# Mutating a nanobody against Hypoxic response protein 1

The target was Hypoxic response protein 1 from Alphaproteobacteria, possibly one domain of it: MKVKDVMHKGTTCVEPSTPVREIAKRMRDSDVGAIPVKADSQLVGIVTDRDITCRALADSGNLAKMTAKDVMTKDVICCSPDDDIQVVIETMEAKRIRRLPVTDSHKTMIGILSLGDISHKVSNKLSGEMLRAVSGHHVQ

The starting nanobody was: DVQLQESGGGLVQAGGSLRLSCAASGSLSSMIIVGWWRQAPGKEREFVARISDDGDIRLADSVKGRFTISIDSAENTLALQMNRLKPEDTAVYYCFARLRGSYWGQGTQVTVSS

The two are predicted to dock like this:
């Protein structure tokens, strides 16, 4: 089974210039803790709720002027649509990631892989092992 | 590209032990994960054990308490110590590493006779 068989197609992203307040609103409204940052169709970063807490709210800077570029994580862990799903599950478990961007070799955003997609489309055995390994906090 | 070469497979009686080794052309300690997968005849490849770049170790439930995974940074080799082997452990064992892409070894056969 490949990532492309499980992933959600599409690119729900923000831009580097998107204000942090707008990103936080989108996280709340979509019930997600991480949003990819895209520039010119390429993945350039990811903003997490932890990024906002630790890099915007905890900083003495002006929150009203802060954008995705100011707080995003640039070293984004990704996968390919042709990756084996079990390998990607182990990567997500090892790095405690619940949502993983899917990109081609040019870092073009193709889609997103979530723990929800995996549990709906993959066997209960794999889902149970994944849930035990990734319970707790998320970094992406 | 990272090249991976497994060794140490063979035939062993149930209850016995084997140690698999994997030599790598690139630094194993710099990978996001390194580990072992296995494939039995007529089955899909399945997870056995892995080490992440922060040193965290995960083993499949079926091998916990029997298998141990380690990296020798000086030799740049990944090892899998397999104890109390069962016929159900019979498979081709693949060394795996991931950084930006995925790298697989050719596999080594482990056969456990009852």
């Amino acid at each position: 089974m490949k990532v492309k068989d499980v992933m959600h197609k599409g690119t729900t992203c923000v831009e580097p210039s998107t204000p942090v307040r707008e990103i936080a609103k989108r996280m709340r409204d979509s019930d997600v803790g991480a949003i990819p940052v895209k520039a010119d169709s390429q993945l350039v970063g990811i903003v997490t709720d932890r990024d906002i807490t630790c890099r915007a709210l905890a900083d003495s800077g002006n929150l009203a002027k802060m954008t995705a570029k100011d707080v995003m994580t640039k070293d984004v862990i990704c996968c390919s649509p042709d990756d084996d799903i079990q390998v990607v599950i182990e990567t997500m478990e090892a790095k405690r990631i619940r949502r993983l961007p899917v990109t081609d070799s040019h870092k073009t955003m193709i889609g997103i892989l979530s723990l929800g997609d995996i549990s709906h489309k993959v066997s209960n055995k794999l889902s149970g092992e994944m849930l035990r390994a990734v319970s707790g906090h998320h970094v992406q | 590209d990272v090249q991976l070469q497994e060794s140490g497979g063979g035939l062993v009686q149930a209850g016995g032990s084997l140690r698999l080794s994997c030599a790598a052309s690139g630094s194993l300690s710099s990978m996001i994960i390194v580990g072992w997968w296995r494939q039995a005849p007529g089955k899909e490849r399945e997870f056995v054990a892995r080490i992440s770049d922060d040193g965290d170790i995960r083993l499949a439930d079926s091998v916990k308490g029997r298998f141990t995974i380690s990296i020798d940074s000086a030799e740049n080799t990944l090892a899998l110590q397999m104890n109390r082997l069962k016929p159900e452990d019979t498979a081709v064992y693949y060394c795996f590493a991931r950084l930006r892409g995925s790298y697989w070894g050719q596999g080594t056969q482990v056969t456990v006779s009852s």

The site comprised a helical stretch of the target from Gln86 to Lys95, loop residues from Ile77 to Asp83, and the helical residues Glu129 and Arg132. Initially, binder Trp37, Phe96 and Trp104 surrounded target Val87, while binder Arg50 and Arg58 paired with target Glu90.

All structures and binding effects here were computed, not measured. Numbering runs sequentially along each chain rather than by an antibody scheme, and "the baseline" means the best design at that point.

1. Bearing Arg58 to Asn and Ser102 to Lys, the binder was predicted to bind far less strongly. Arg58 in CDR2 had formed salt bridges with target Glu90 and Glu129, while Ser102 in CDR3 had only grazed target Asp83 and Val87. The candidate could not be placed reliably. Losing both salt bridges was a plausible cause, though the lysine may have contributed.

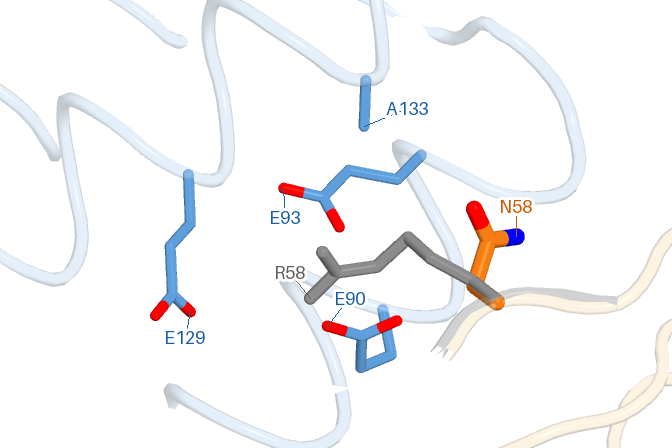
Arg58 to Asn, laid onto the earlier pose near target Glu90, Glu93, Glu129 and Ala133, with the old side chain gray, the new one orange and target residues blue. Throughout, dashed lines are the polar contacts of just the one model drawn; the text follows the consensus of the predictions, so the two can differ.

2. With Ile32 to Leu and Arg98 to Phe, predicted binding improved. In CDR3, Arg98 had made a salt bridge to target Asp83 and a hydrogen bond to the Cys78 backbone; Phe instead lay against target Cys79 and Thr91. Residue 32 in CDR1 shifted from target Lys95 to Ile77. Binder Ser102 gained a backbone hydrogen bond to Asp83, while binder Asp61 lost its salt bridge to target Arg132. Nonpolar packing may have outweighed the lost polar contacts. Both mutations were carried forward.

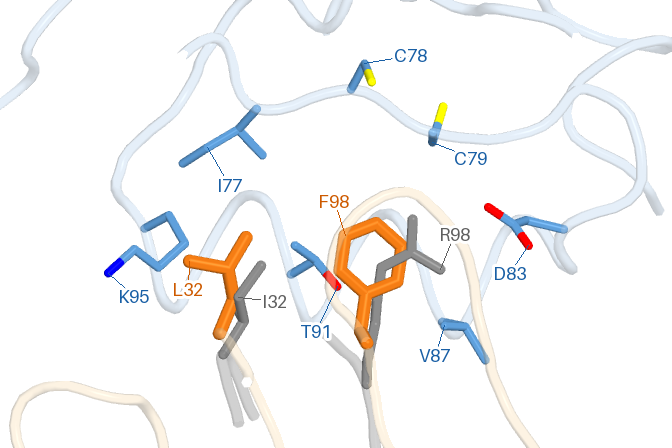
Arg98 to Phe and Ile32 to Leu, with target residues including Ile77, Cys79, Asp83 and Thr91.

3. The Arg100 to Gly variant was a stronger predicted binder than the baseline. This CDR3 arginine had pressed against target Lys107, putting two positive charges together. Glycine only brushed the target's Cys78 to Ser80 stretch, so the gain probably came from relieving repulsion or freeing the loop. Gly100 joined the baseline.

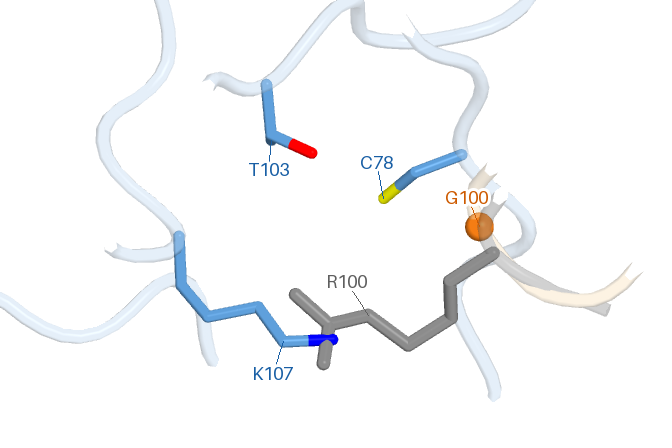
Arg100 to Gly beside target Cys78, Thr103 and Lys107.

4. Our model estimated that Asp53 to Gly, Arg58 to Leu, Phe98 to Met and Gly101 to Ser together greatly diminished binding. No trustworthy pose emerged. The mutations removed the CDR2 charges that had paired with target Lys95, Glu90 and Glu129, plus the ring against Cys79 and Thr91, so no single cause could be assigned.

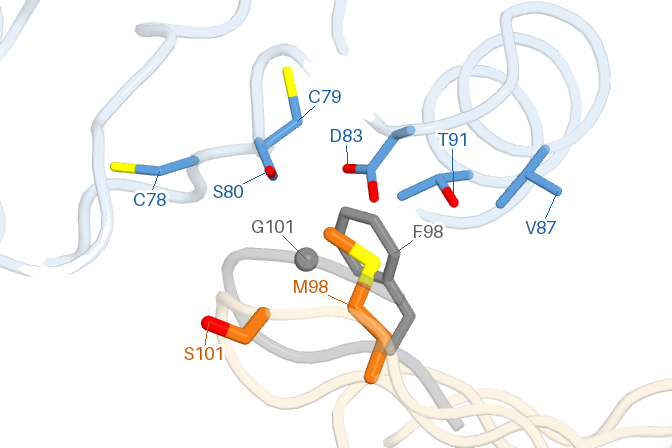
Phe98 to Met and Gly101 to Ser, laid onto the earlier pose near target Cys79, Ser80, Asp83 and Thr91.

5. Carrying Ser30 to Asp and Gly101 to Arg, the binder was expected to bind much like the baseline. Residue 30 in CDR1 made no lasting contact in either form, and Arg101 in CDR3 only skimmed target Ser80 and Asp83. A backbone hydrogen bond appeared between binder Gly100 and target Ser80, without evident benefit. Neither mutation was kept.

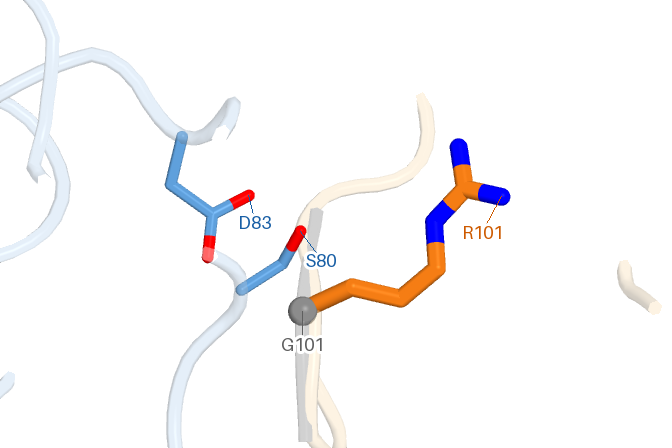
Gly101 to Arg beside target Ser80 and Asp83.

6. It seemed that Ile33 to Tyr with Asp53 to Gln left computed affinity lower. Ile33 in CDR1 had rested on target Thr91; Tyr added contact with Glu90 and a hydrogen bond to the Val87 backbone. Gln53, however, scarcely reached target Lys95, with which Asp had formed a salt bridge. That loss or the tyrosine's bulk may have outweighed the new contacts.

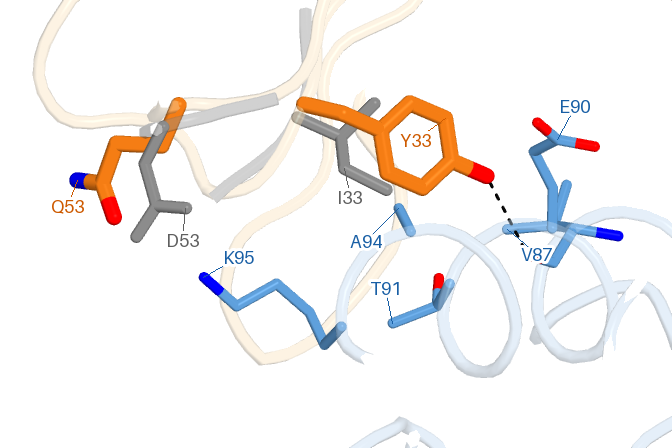
Ile33 to Tyr and Asp53 to Gln with target Val87, Glu90, Thr91, Ala94 and Lys95.

7. Bearing Gly101 to Arg alone, the binder bound with about unchanged strength in the model. Glycine had lightly touched the target loop, and arginine again only skirted Ser80 and Asp83. Placing a positive charge near that aspartate produced no salt bridge, and the baseline stayed.

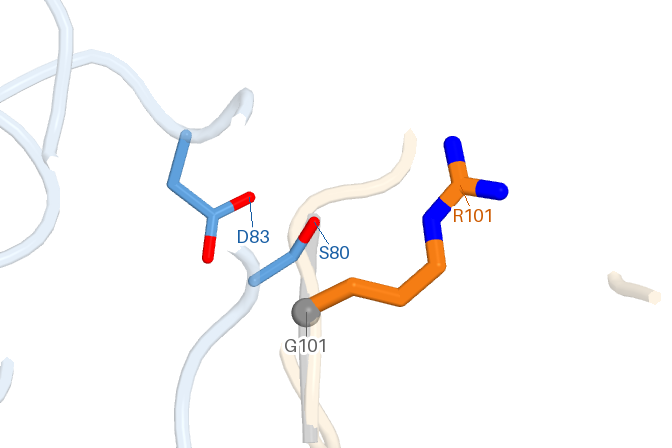
Gly101 to Arg with target Ser80 and Asp83.

8. As for Asp53 to Asn, predicted binding was essentially unaffected. The salt bridge to target Lys95 became a hydrogen bond. Since Asn has nearly the shape of Asp, a short polar side chain apparently sufficed without the charge. The baseline retained Asp.

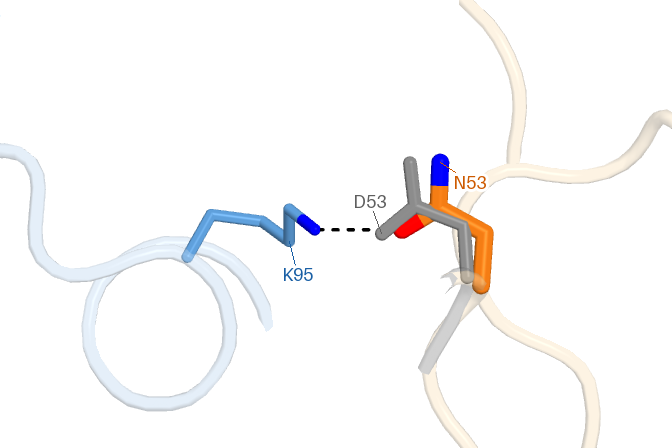
Asp53 to Asn beside target Lys95.

9. The Phe98 to Asn variant was a far weaker predicted binder than the baseline. Asn hydrogen-bonded to the backbone of target Cys78, as the original Arg had, but gave up the packing against Cys79 and Thr91. Binder Arg50 also lost its salt bridge to target Glu90, and binder Ser102 its backbone bond to target Asp83. This suggested that the ring both covered its own patch and steadied contacts elsewhere.

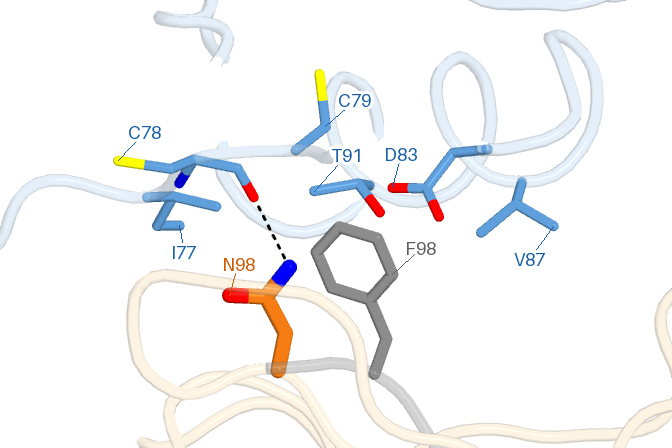
Phe98 to Asn among target residues including Cys78, Cys79, Val87 and Thr91.

10. Our model estimated that Ile33 to Leu with Asp53 to Asn did not appreciably change binding. Leu kept the contact with target Thr91 and extended to Ala94 and Lys95, while Asn again hydrogen-bonded to Lys95. The broader packing brought no clear advantage, so the baseline held.

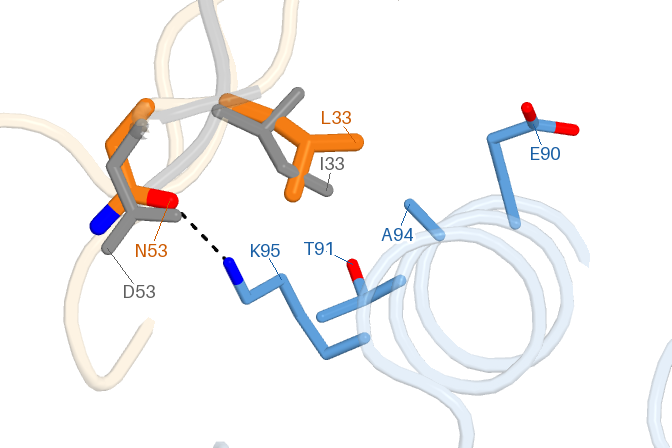
Ile33 to Leu and Asp53 to Asn with target Glu90, Thr91, Ala94 and Lys95.

11. Carrying Gly100 to Met and Ser102 to Tyr, the binder was predicted to bind worse than the baseline. Ser102 had hydrogen-bonded to target Asp83 through both backbone and side chain. Tyr traded those bonds for packing against target Asp83, Val87 and Val88 and a hydrogen bond to Thr91, while Met100 merely grazed target Val76 and Lys107. Binder Phe96 came off Val87 and Phe98 off Cys79, suggesting that the added bulk displaced CDR3.

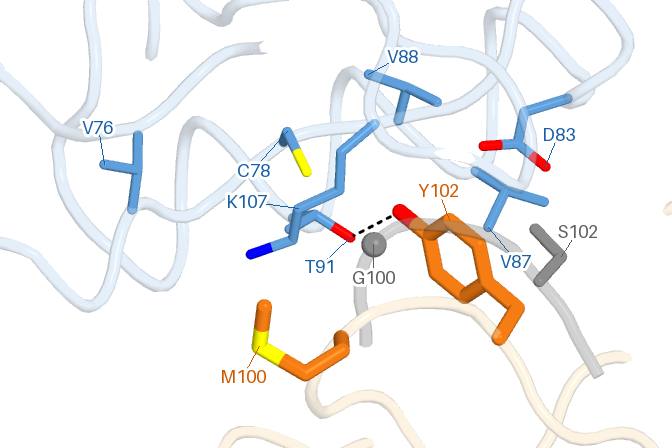
Ser102 to Tyr and Gly100 to Met with target residues including Asp83, Val87, Thr91 and Lys107.

12. Ile33 to Leu alone seemed to leave modelled affinity where it was. Leu touched target Glu90 and Ala94 as well as Thr91, but this helix surface apparently accepted either aliphatic shape. Ile stayed in the baseline.

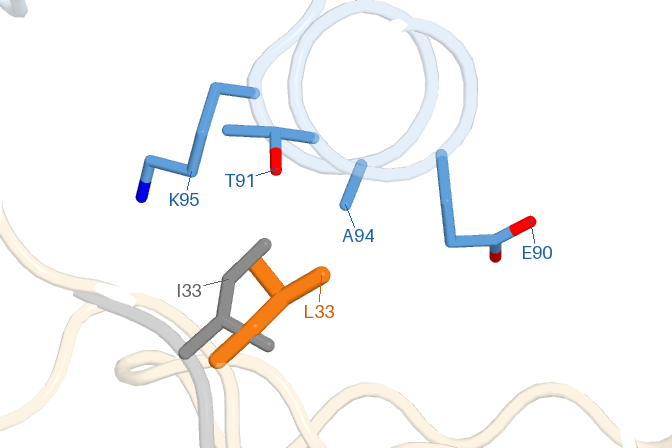
Ile33 to Leu against target Glu90, Thr91, Ala94 and Lys95.

13. Bearing Arg58 to Lys and Phe98 to Leu, the binder was computed to bind less strongly. Lys kept the salt bridge to target Glu90 but exchanged Glu129 for Glu93. Leu made only glancing contact with target Ile77 and Thr91. Binder Arg50 and Ser102 lost bonds to Glu90 and Asp83, respectively, much as with Asn98. That resemblance pointed toward the missing ring, without clearing the lysine.

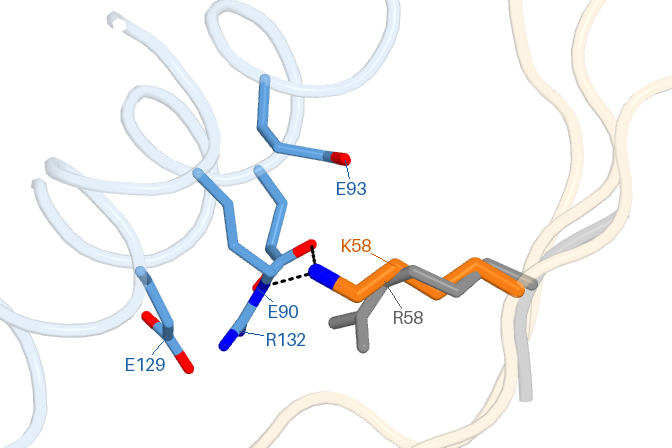
Arg58 to Lys with target Glu90, Glu93, Glu129 and Arg132.

14. With Arg50 to Met, expected binding was about the same. This CDR2 arginine had formed salt bridges with target Glu90 and Glu93 and touched Ala94. Met simply lay against Glu90, while binder Trp37 gained contact with Glu90 and binder Arg58 with Ala94. The new packing may have offset the lost charge pairs. Arg50 remained.

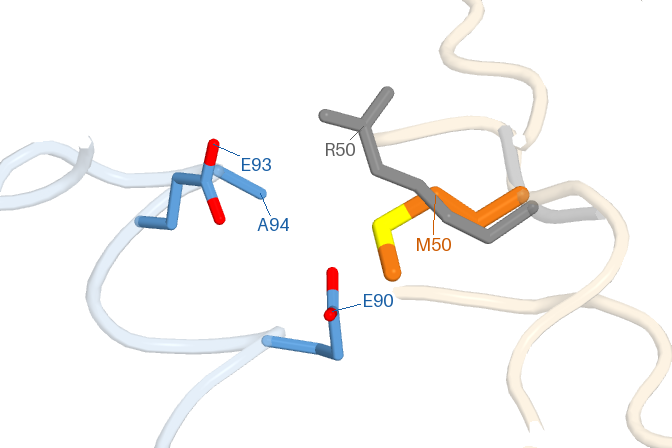
Arg50 to Met beside target Glu90, Glu93 and Ala94.

15. The variant combining Ile33 to Leu, Arg50 to Ser, Asp53 to Leu and Gly100 to Val was a far weaker predicted binder. Its position on the target was too uncertain to read contacts. Leu33 had been tolerated alone, so likelier causes were the loss of partners for target Glu90, Glu93 and Lys95, or a branched valine constraining CDR3.

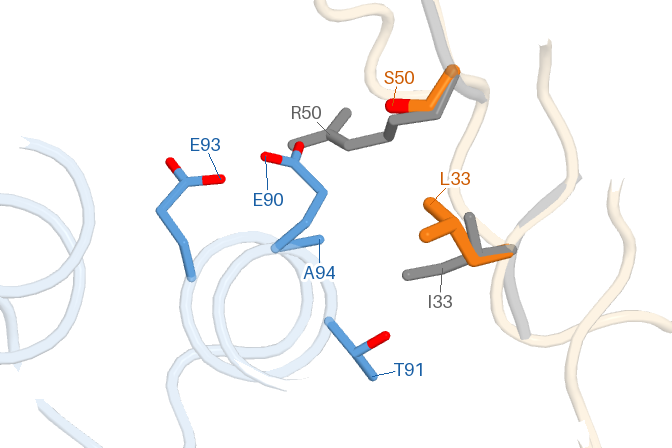
Arg50 to Ser and Ile33 to Leu, laid onto the earlier pose near target Glu90, Thr91, Glu93 and Ala94.

16. Our model estimated that Ile33 to Leu, Asp53 to Asn, Phe96 to Trp and Gly101 to Arg together boosted binding. Leu33 sat on target Thr91 and Ala94, Asn53 hydrogen-bonded to target Lys95, and Arg101 stayed peripheral while Gly100 gained a backbone bond to target Ser80. Trp96 in CDR3 met target Val87, as Phe had. Its larger ring may have covered the valine better, since the other mutations had been neutral earlier, but it was never tested alone. All four were kept.

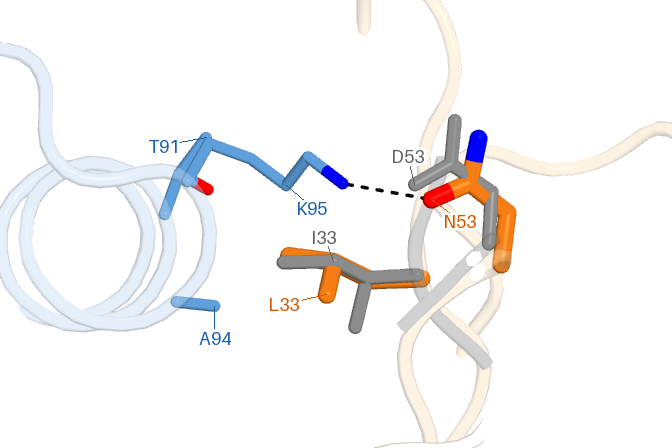
Ile33 to Leu and Asp53 to Asn with target Thr91, Ala94 and Lys95.

That last candidate was the best overall, predicted to bind far better than the starting nanobody and with a confidently modelled interface. It carried Leu32, Leu33, Asn53, Trp96, Phe98, Gly100 and Arg101: DVQLQESGGGLVQAGGSLRLSCAASGSLSSMLLVGWWRQAPGKEREFVARISNDGDIRLADSVKGRFTISIDSAENTLALQMNRLKPEDTAVYYCWAFLGRSYWGQGTQVTVSS

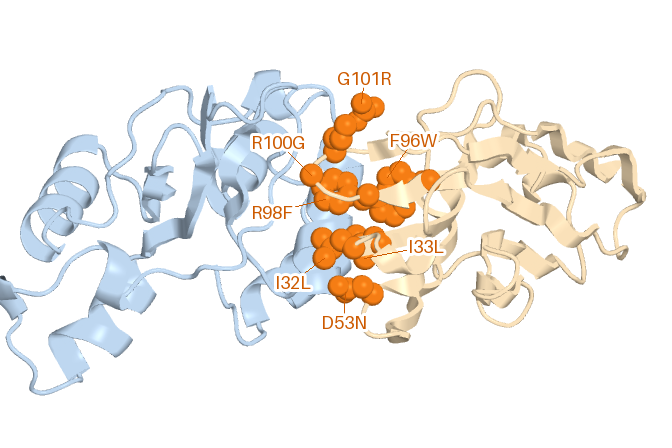
The final complex, with the target pale blue, the binder pale orange and side chains that differ from the start as orange spheres.

The predictions favored an aromatic core, with binder Trp37, Trp96 and Trp104 around target Val87 and, most clearly, Phe98 against target Cys79 and Thr91. Around it they favored aliphatic side chains at binder positions 32 and 33, Asp or Asn at 53 for target Lys95, and small residues at 100 and 102, where Gly and Ser hydrogen-bonded to target Ser80 and Asp83. Binder Arg58, bridging target Glu90 and Glu129, looked worth keeping, although it was never changed alone. Binder position 50 accepted Met, and 101 accepted Arg.

The predictions disfavored a positive charge at binder position 100 beside target Lys107 and the loss of the ring at 98. On the evidence of combined mutations only, they also argued against added bulk at 33, 100 or 102, and against stripping several CDR2 charges at once.